Target, the dihydroxyacetone kinase phosphoryl donor subunit DhaM from Bacillota (possibly one domain of it): MVGIVVVSHSFDLAKDIKKLCKEIASNAHIAAAGGTEDGRFGTDVKRIIDAINEVYSEDGVIIIFDMGSAYNSAEMAVDCIDECKKDKIEIIDTAFVEGSLTAAVEAGIGKNIDEIKRILNTMCLNKMP
Starting binder, a minibinder of 75 residues: GEEEESEEERRRRRQRFLEDLYEEAENATEEEQEELLEEAREDAEENGFSPFQAHLLMDVFAQRIRALRRQARQQ

Predicted starting complex, target first:
């Protein structure tokens, strides 16, 4: 099953997105990586790494982020992942709320990473630097 | 009094419904997609989704239908 990582500058926002996804996609493998370790606004590369490792499988991982500046943290986190796994991890430019819900449902019903990316790309916001 | 379904049984019913709905949509004509959109909320509620969960699912399912139609028009 494709794993989903939701990255936010807010700990509470990332956590609540995961909760919302679980309302309709209870089988989905979702990890939230929001805020800093001490509970402040920002992103934390280590938290993103931990989230990736939590949901990683042979089916891969999709990373969705709230704002363009979180992309850099996600990219740094992927750089820290084992080389053999990196090709199965995708950072996707998509609507944060709508895209996370869509990814969770599609992953939960067994869609592969390429199928999910095609849907998420229809909600691209051009947030990548 | 009605028999109580276990949470695990309800979860399986929800999962099965999702799988069937998305498979049907993938093979549906535009007319059939409209029928799915019109019926799926009530069908979801009958298959273990609360009214809120069914509403949320329909917003997400509508995104899937729009994506399928967009892909078909770009061919």
């Amino acid at each position: 099953m494709v794993g989903i990582v939701v990255v936010s500058h807010s700990f509470d926002l990332a956590k609540d997105i995961k909760k919302l996804c679980k309302e309709i996609a209870s089988n989905a493998h979702i990890a939230a990586a929001g805020g800093t370790e001490d509970g402040r606004f920002g992103t934390d590369v280590k938290r993103i790494i931990d989230a990736i490792n939590e949901v990683y499988s042979e089916d891969g991982v999709i990373i969705i982020f709230d704002m363009g500046s979180a992309y850099n943290s996600a990219e740094m986190a992927v750089d820290c992942i084992d080389e053999c796994k990196k090709d199965k991890i995708e950072i996707i430019d998509t609507a944060f709320v709508e895209g996370s819900l869509t990814a969770a449902v599609e992953a939960g019903i067994g869609k592969n990473i390429d199928e999910i990316k095609r849907i998420l790309n229809t909600m691209c916001l051009n947030k990548m630097p | 009094g009605e028999e109580e379904e276990s949470e695990e049984e309800r979860r399986r019913r929800r999962q099965r419904f999702l799988e069937d709905l998305y498979e049907e949509a993938e093979n549906a004509t535009e007319e059939e997609q409209e029928e799915l959109l019109e019926e799926a909320r009530e069908d979801a509620e009958e298959n273990g989704f609360s009214p809120f969960q069914a509403h949320l699912l329909m917003d997400v399912f509508a995104q899937r239908i729009r994506a399928l139609r967009r892909q078909a028009r770009q061919q």

The site on the target was mostly helical. Leu20, Ile24, Leu101, Val105 and Ile109 formed a nonpolar surface, with Glu23 and Glu106 adding negative charge. Arg118, Ile119, Thr122 and Met123 lay on a further helical stretch, while Ser26, Asn27 and Lys111 sat in loops.

The starting binder met this surface with its first and third helices. On helix 3, Leu56 and Val60 covered the target's Ile24 and Leu101, Gln53 hydrogen-bonded to Glu23, and Arg64 paired with Glu106. On helix 1, Tyr22 lay against Val105, Glu106 and Ile109, Gln15 reached Asn27 and Gly108, and Glu26 formed a salt bridge with Lys111. Phe49, in a loop, touched Ile24.

All structures and effects described here were computed, the effects from the scoring of modelled interfaces; none was measured by experiment. Each step was compared with the running best, the most favorable design up to that point.

## Step 1: positions 64 and 71

With arginine 64 to lysine and glutamine 71 to leucine, both on helix 3, the predicted affinity of the binder for the target rose, and the pair was carried forward. Lys64 kept the salt bridge with target Glu106 and the contact with Ile119, but no longer crowded the like-charged Lys111. Leu71 settled against Thr122, where Gln71 had made only marginal contact. Relief from the repulsion near Lys111 may have helped, though the two changes were not separated.

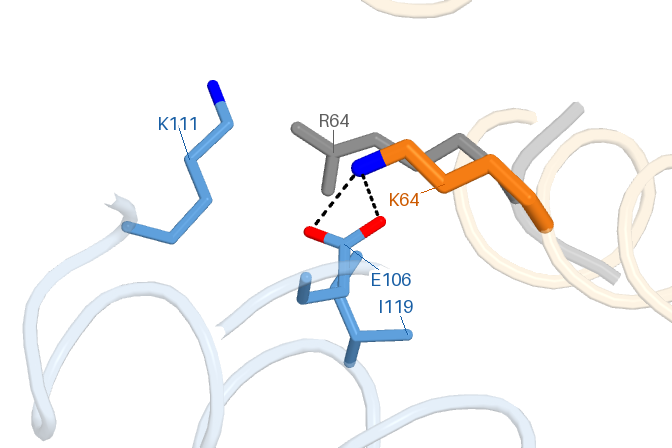
Arginine 64 to lysine near target Glu106, Lys111 and Ile119, with the old side chain gray, the new one orange and the target blue. Throughout, dashed lines are the polar contacts of just the one model drawn; the text counts only contacts that most of the models share.

## Step 2: positions 49, 56 and 63

The binder was changed by phenylalanine 49 to methionine, leucine 56 to glutamine and glutamine 63 to arginine. What followed for binding, by prediction, was severe impairment, and the running best stood. Met49 lost the loop's contact with target Ile24. Gln56 kept Ile24 but gave up Leu20 and Leu101, and Arg63 moved from Met123 to Glu98. A polar amide probably suited the nonpolar surface beneath position 56 poorly.

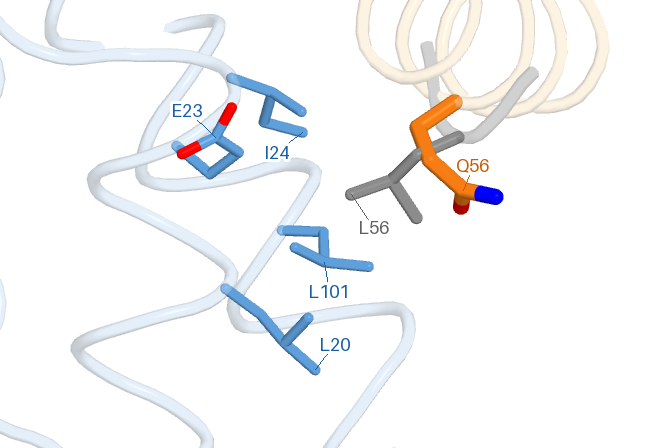
Leucine 56 to glutamine, beside target Leu20, Glu23, Ile24 and Leu101.

## Step 3: positions 18, 26 and 71

Leucine 18 to tyrosine, glutamate 26 to aspartate and leucine 71 to valine: a much worse binder, by prediction, and not carried forward. Tyr18, on helix 1, gained contacts with target Ile24, Val105 and Ile109 and a hydrogen bond to Asn27. Asp26 kept the salt bridge with Lys111, while Val71 exchanged Thr122 for Arg118. Elsewhere, Phe49 lost Ile24. The larger side chain at position 18 may have disturbed its surroundings, since its own contacts do not explain the loss.

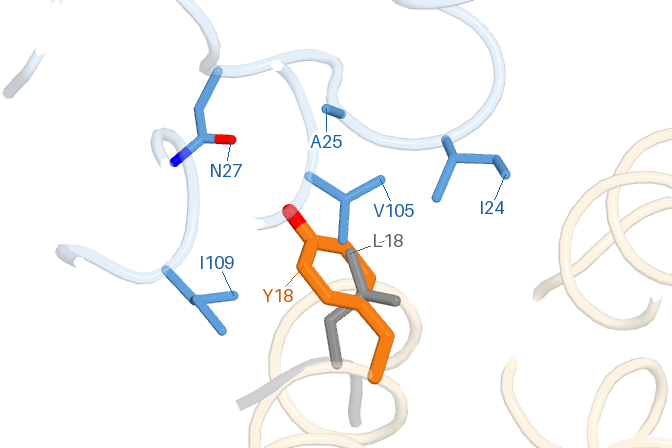
Leucine 18 to tyrosine, with target Ile24, Ala25, Asn27, Val105 and Ile109.

## Step 4: positions 27, 63 and 64

With asparagine 27 to glycine, glutamine 63 to valine and lysine 64 to tyrosine, the binder appeared, in the model, to bind the target about as tightly as before. The running best was kept. Binder position 27 had no steady contact before or after. Val63 held Met123 and added Glu98. Tyr64 still lay against Glu106 and Ile119 but, being uncharged, lost the salt bridge. Its remaining contacts may have offset that loss.

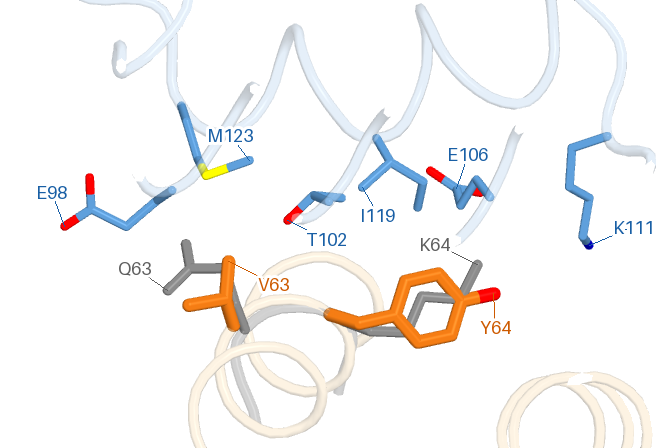
Glutamine 63 to valine and lysine 64 to tyrosine, near target Glu98, Thr102, Glu106, Lys111, Ile119 and Met123.

## Step 5: positions 15, 22 and 56

Glutamine 15 to tyrosine, tyrosine 22 to leucine and leucine 56 to valine on the target: probable impairment, and a large one. The running best was unchanged. Tyr15 hydrogen-bonded to the backbone of target Asn27 but lost the bond Gln15 had made to the backbone of Gly108. Leu22 kept Ile109 and lost Val105 and Glu106; Val56 lost Leu20. The smaller side chains at positions 22 and 56 probably covered less of the target, though the share of each change is unknown.

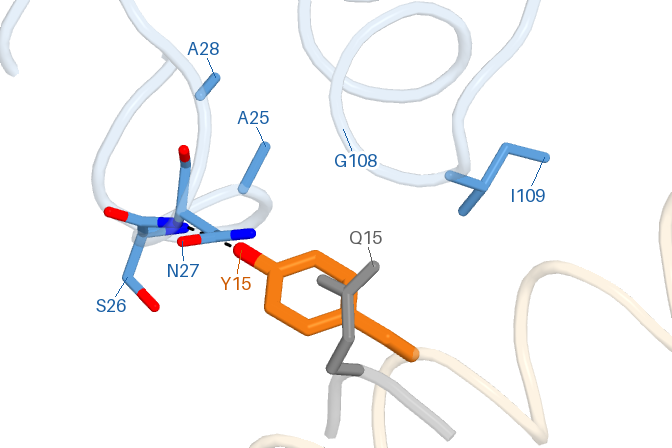
Glutamine 15 to tyrosine, facing target residues Ala25 to Ala28, Gly108 and Ile109.

## Step 6: positions 11, 19 and 67

The next changes were arginine 11 to lysine, glutamate 19 to lysine and alanine 67 to serine. They were expected to strengthen the complex with the target, and became part of the running best. Lys11 kept its contact with target Ser26 but lost a hydrogen bond to Asn27. Lys19 still rested on Ile109 despite its reversed charge. Ser67 kept Ile119 and Thr122 and added a hydrogen bond to Thr122. That polar contact may have contributed, but no single change was isolated.

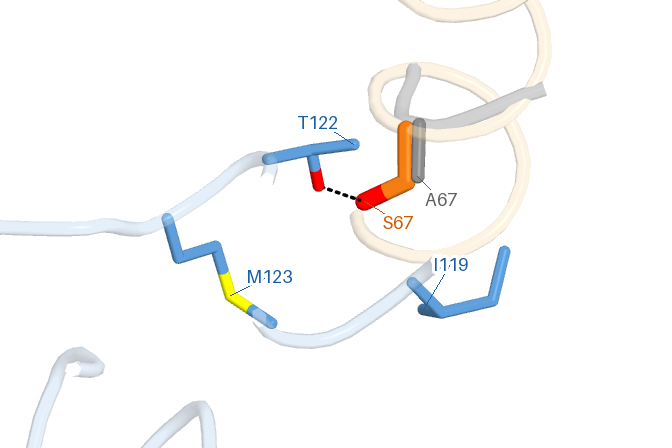
Alanine 67 to serine, with target Ile119, Thr122 and Met123.

## Step 7: positions 11, 52 and 70

With lysine 11 to threonine, phenylalanine 52 to lysine and arginine 70 to tyrosine, the predicted affinity of the binder for the target stayed about where it was, and none was carried forward. Thr11 formed a hydrogen bond to target Ser26. Lys52 lost the marginal contacts of Phe52 with Leu20 and Glu23. Tyr70 stayed against Thr122 without the hydrogen bond Arg70 had made to its backbone. Small gains and losses may have cancelled.

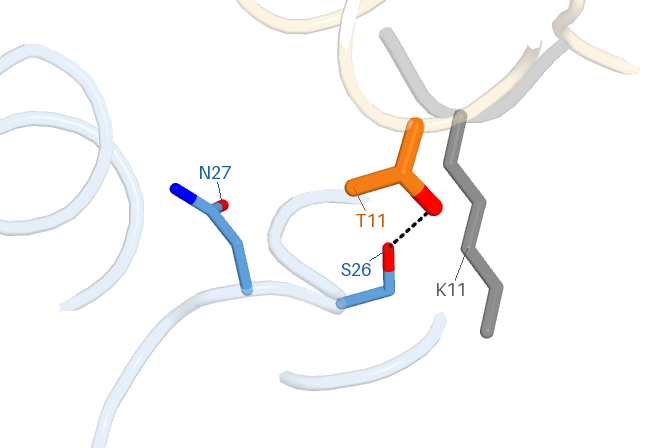
Lysine 11 to threonine, beside target Ser26 and Asn27.

## Step 8: positions 56, 57 and 71

The binder was changed by leucine to phenylalanine at positions 56, 57 and 71. What followed for binding was a large predicted impairment, so the running best remained. Phe56 touched the same target residues as before, Leu20, Ile24 and Leu101, and Phe57 made firmer contact with Ile24. Phe71, however, lost Thr122, and the neighboring Val60 lost Ile24. Three larger aromatic rings may have been too bulky for this face of helix 3.

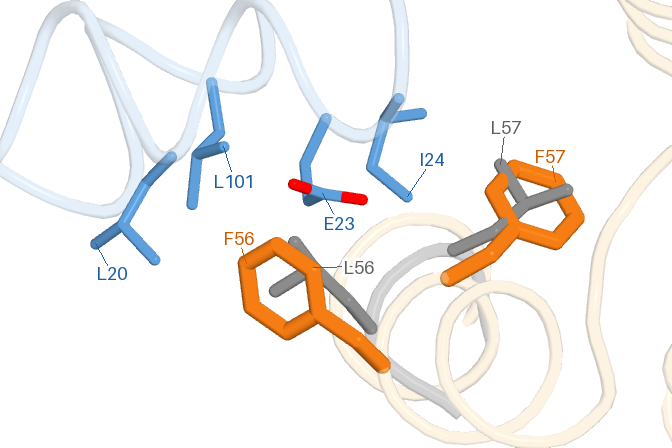
Leucines 56 and 57 to phenylalanine, over target Leu20, Glu23, Ile24 and Leu101.

## Step 9: positions 52, 53 and 60

Phenylalanine 52 to tryptophan, glutamine 53 to arginine and valine 60 to phenylalanine: a worse binder, by prediction, and the running best stood. Trp52 met target Glu23, Arg53 added a salt bridge with the same residue, and Phe60 extended to Val105. Meanwhile Phe49 lost Ile24, Leu56 lost Leu101 and Tyr22 lost Glu106. The added bulk may have shifted these neighbors, at a cost greater than the new contacts returned.

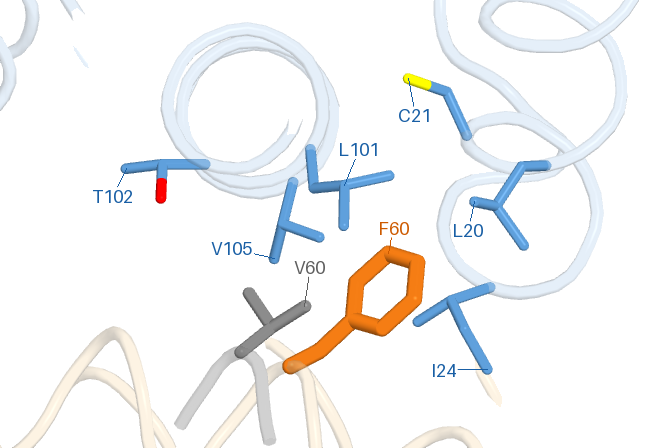
Valine 60 to phenylalanine, near target Leu20, Cys21, Ile24, Leu101, Thr102 and Val105.

## Step 10: positions 14, 18 and 52

With arginine 14 to methionine, leucine 18 to phenylalanine and phenylalanine 52 to valine, the binder appeared, in the model, to bind the target far less tightly. The running best was retained. Met14 and Phe18 both reached target Ile24, and Phe18 also met Val105. Val52 kept only a slight touch on Glu23. Phe49 lost Ile24, as it had with tyrosine at position 18, and Lys64 lost its contact with Glu106. An aromatic ring at position 18 may again have crowded the interface.

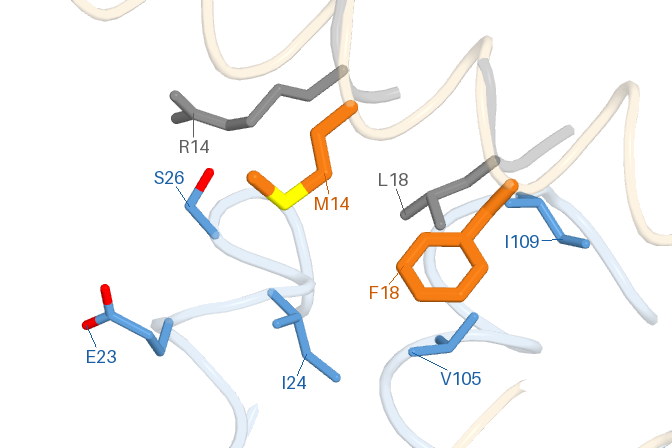
Arginine 14 to methionine and leucine 18 to phenylalanine, by target Glu23, Ile24, Ser26, Val105 and Ile109.

## Step 11: positions 52 and 67

Phenylalanine 52 to asparagine and serine 67 to histidine on the target: probable impairment, again large, and nothing was carried forward. Asn52 made no steady contact. His67 turned to target Arg118, kept Ile119, and lost both the contact and the hydrogen bond with Thr122. Arg70 also lost its bond to the backbone of Thr122. The larger histidine may have fitted less well than serine, though the change at position 52 could have contributed.

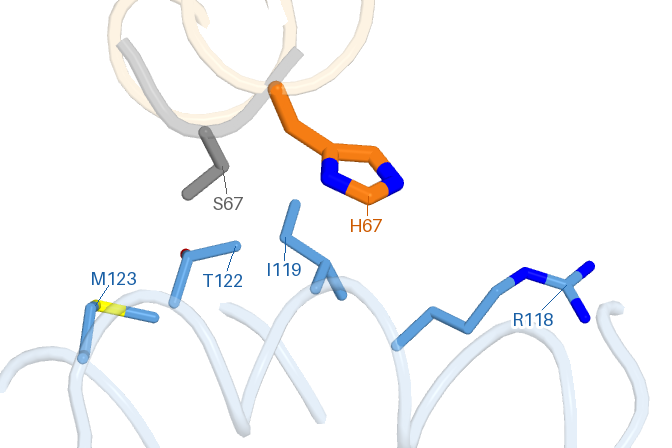
Serine 67 to histidine, with target Arg118, Ile119, Thr122 and Met123.

## Step 12: positions 26, 60 and 67

Glutamate 26 to aspartate, valine 60 to tyrosine and serine 67 to asparagine came next. Together they were expected to weaken the complex with the target severely, and the running best did not change. Asp26 lost the salt bridge with target Lys111 that it had kept in step 3. Tyr60 gained Thr102, Val105 and a hydrogen bond to Glu106, but Lys64 lost its own salt bridge there. Asn67 kept its bond to Thr122 and lost Ile119. Tyr60 may have displaced Lys64 from Glu106.

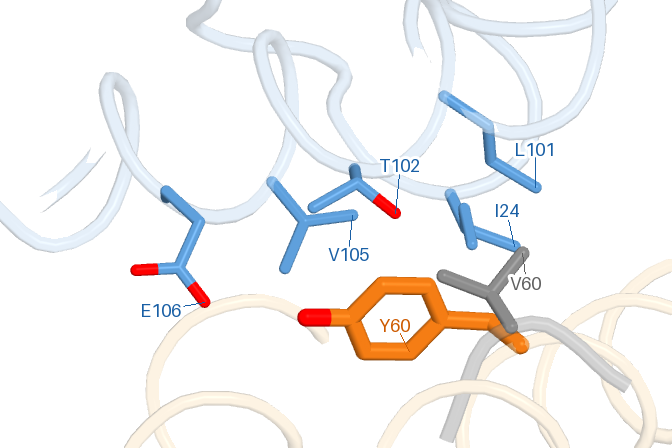
Valine 60 to tyrosine, near target Ile24, Leu101, Thr102, Val105 and Glu106.

## Step 13: positions 19, 26 and 52

With lysine 19 to leucine, glutamate 26 to methionine and phenylalanine 52 to leucine, the predicted affinity of the binder for the target fell sharply, and the running best stood. The model did not place this binder reliably on the target, so its new contacts cannot be read. Methionine carries no charge to pair with target Lys111, which may have contributed.

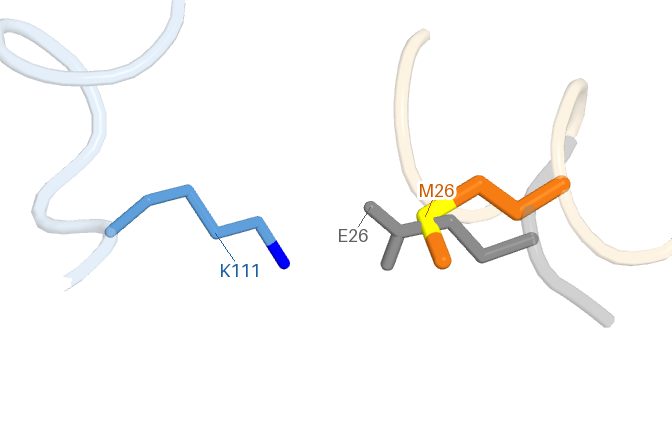
Glutamate 26 to methionine, opposite target Lys111.

## Step 14: positions 63, 64 and 71

The binder was changed by glutamine 63 to glutamate, lysine 64 to glutamine and leucine 71 to phenylalanine. What followed for binding was predicted to be strong impairment, and all three were dropped. Glu63 left target Met123 for Glu98, a residue of the same charge. Gln64 replaced the salt bridge with Glu106 by a hydrogen bond, and Phe71 kept Thr122 but lost Arg118. The less favorable charge pattern may account for part of the loss.

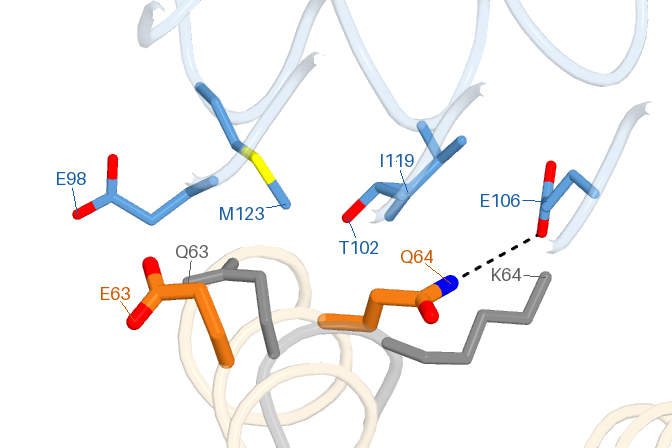
Glutamine 63 to glutamate and lysine 64 to glutamine, near target Glu98, Thr102, Glu106, Ile119 and Met123.

## Step 15: positions 60, 64 and 71

Valine 60 to methionine, lysine 64 to tryptophan and leucine 71 to valine: a far worse binder, by prediction, and the running best was kept. Met60 held the same target residues as Val60, Ile24 and Leu101. Trp64 touched Glu106 without a salt bridge, and Val71 exchanged Thr122 for Ile119 while keeping Arg118. Tyr22 lost Glu106. The missing salt bridge may have mattered, but Tyr64 had lacked it in step 4 without penalty, so the contacts leave the size of the fall unexplained.

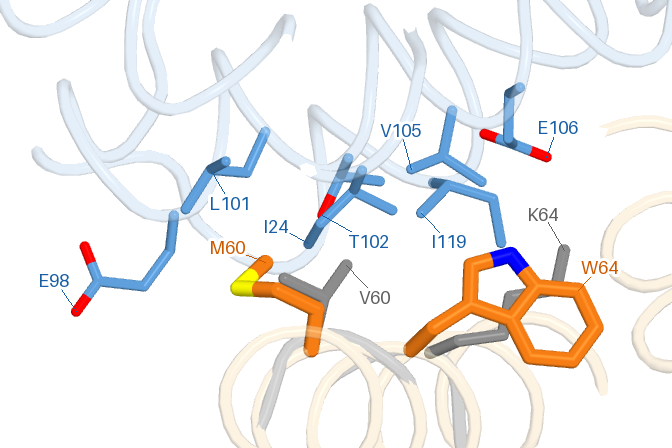
Valine 60 to methionine and lysine 64 to tryptophan, beside target Ile24, Glu98, Leu101, Thr102, Val105, Glu106 and Ile119.

## Step 16: positions 57, 64 and 71

With leucine 57 to phenylalanine, lysine 64 to tyrosine and leucine 71 to glutamate, the binder appeared, in the model, to bind the target much less tightly. The running best was unchanged. Phe57 made no more than the slight contact with Ile24 that Leu57 had made. Tyr64 lost Glu106 altogether. Glu71 gained a salt bridge with target Arg118 but lost Thr122, and Leu56 lost Leu101. One new charge pair probably did not repay the contacts lost.

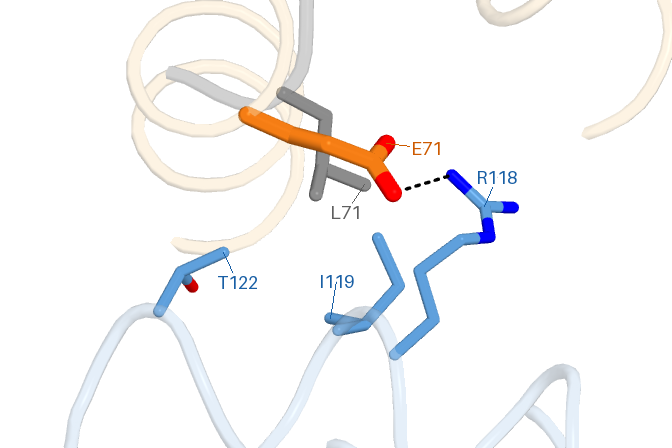
Leucine 71 to glutamate, with target Arg118, Ile119 and Thr122.

## Step 17: positions 18 and 60

Leucine 18 to methionine and valine 60 to serine on the target: probable impairment, and neither was carried forward. Met18 made firmer contact with target Ile24 but lost its slight touches on Val105 and Ile109. Ser60 kept Leu101 and lost Ile24. Serine is smaller and more polar than valine, and so probably a poorer match for this nonpolar patch.

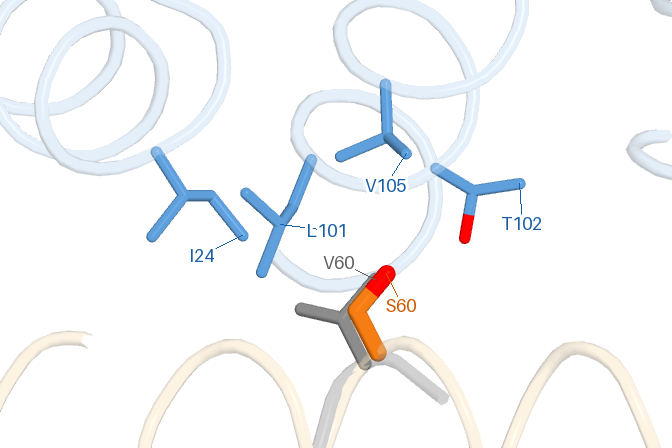
Valine 60 to serine, near target Ile24, Leu101, Thr102 and Val105.

## Step 18: positions 15, 57 and 70

Glutamine 15 to asparagine, leucine 57 to valine and arginine 70 to isoleucine followed. They were expected to strengthen the complex with the target, and entered the running best. Asn15 hydrogen-bonded to target Asn27 but gave up the backbone of Gly108. Val57 made firmer contact with Ile24. Ile70 kept its contact with Thr122 while losing the hydrogen bond to its backbone. The compact, nonpolar Val57 may have suited Ile24, though the three effects cannot be separated.

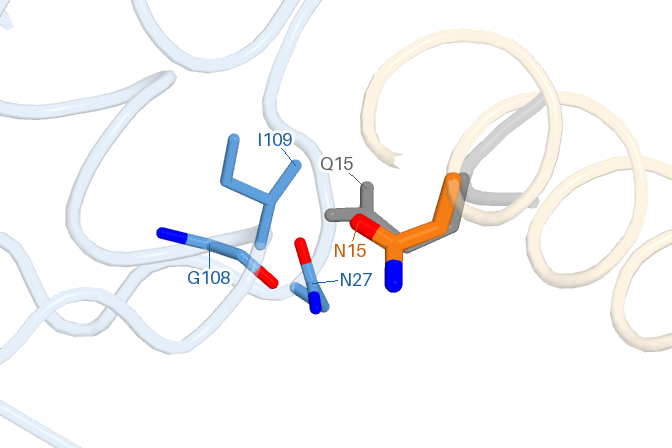
Glutamine 15 to asparagine, facing target Asn27, Gly108 and Ile109.

## Step 19: positions 53, 64 and 71

With glutamine 53 to isoleucine, lysine 64 to asparagine and leucine 71 to tyrosine, the predicted affinity of the binder for the target fell steeply, and the running best stood. Ile53 still touched target Glu23 but lost both hydrogen bonds, one to its side chain and one to its backbone. Asn64 kept only a hydrogen bond to Glu106, and Tyr71 exchanged Thr122 for Arg118. Isoleucine's side chain cannot hydrogen-bond, which probably contributed.

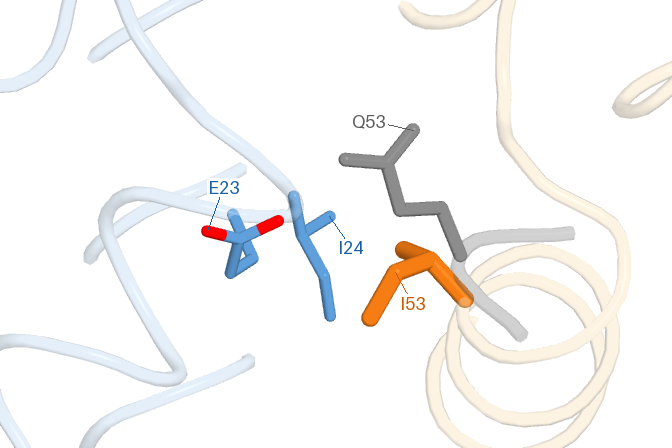
Glutamine 53 to isoleucine, beside target Glu23 and Ile24.

## The overall best design

The best design was the one reached in step 18, which combined the changes of steps 1, 6 and 18. Its binding was predicted to be far better than that of the starting binder.

Final binder: GEEEESEEERKRRRNRFLKDLYEEAENATEEEQEELLEEAREDAEENGFSPFQAHLVMDVFAQKIRSLRILARQQ

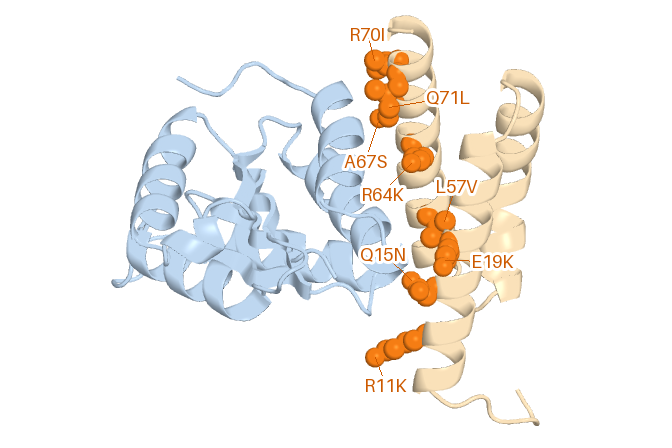
The whole final complex, with the target pale blue, the binder pale orange and the side chains that differ from the start shown as orange spheres.

## What this target wants from a binder

The predictions favored a compact nonpolar core on helix 3. Leu56 and Val60 covered target Ile24 and Leu101, and every replacement tried at either position came in a set that scored worse. Val57 belonged to a favorable set, whereas phenylalanine there appeared only in unfavorable ones. On helix 1, Leu18 was best left alone: tyrosine, phenylalanine and methionine all accompanied losses.

Around this core, the predictions favored matched polar groups. Gln53 served Glu23 through hydrogen bonds. Lys64 paired with Glu106, although tyrosine was tolerated there once. Glu26 faced Lys111, and neither aspartate nor methionine came with a gain. Towards the end of helix 3, small Ser67 and nonpolar Ile70 and Leu71 suited the region around Thr122; larger or charged replacements for Leu71 fared badly in every set.

What the predictions advise against is polarity within the core, extra bulk beside it, and the loss of charges that face an opposite charge. A new contact alone was a poor guide, since several losing sets gained some. Because the changes were always made in groups, these remain lessons about likely preferences, not proven effects of single residues.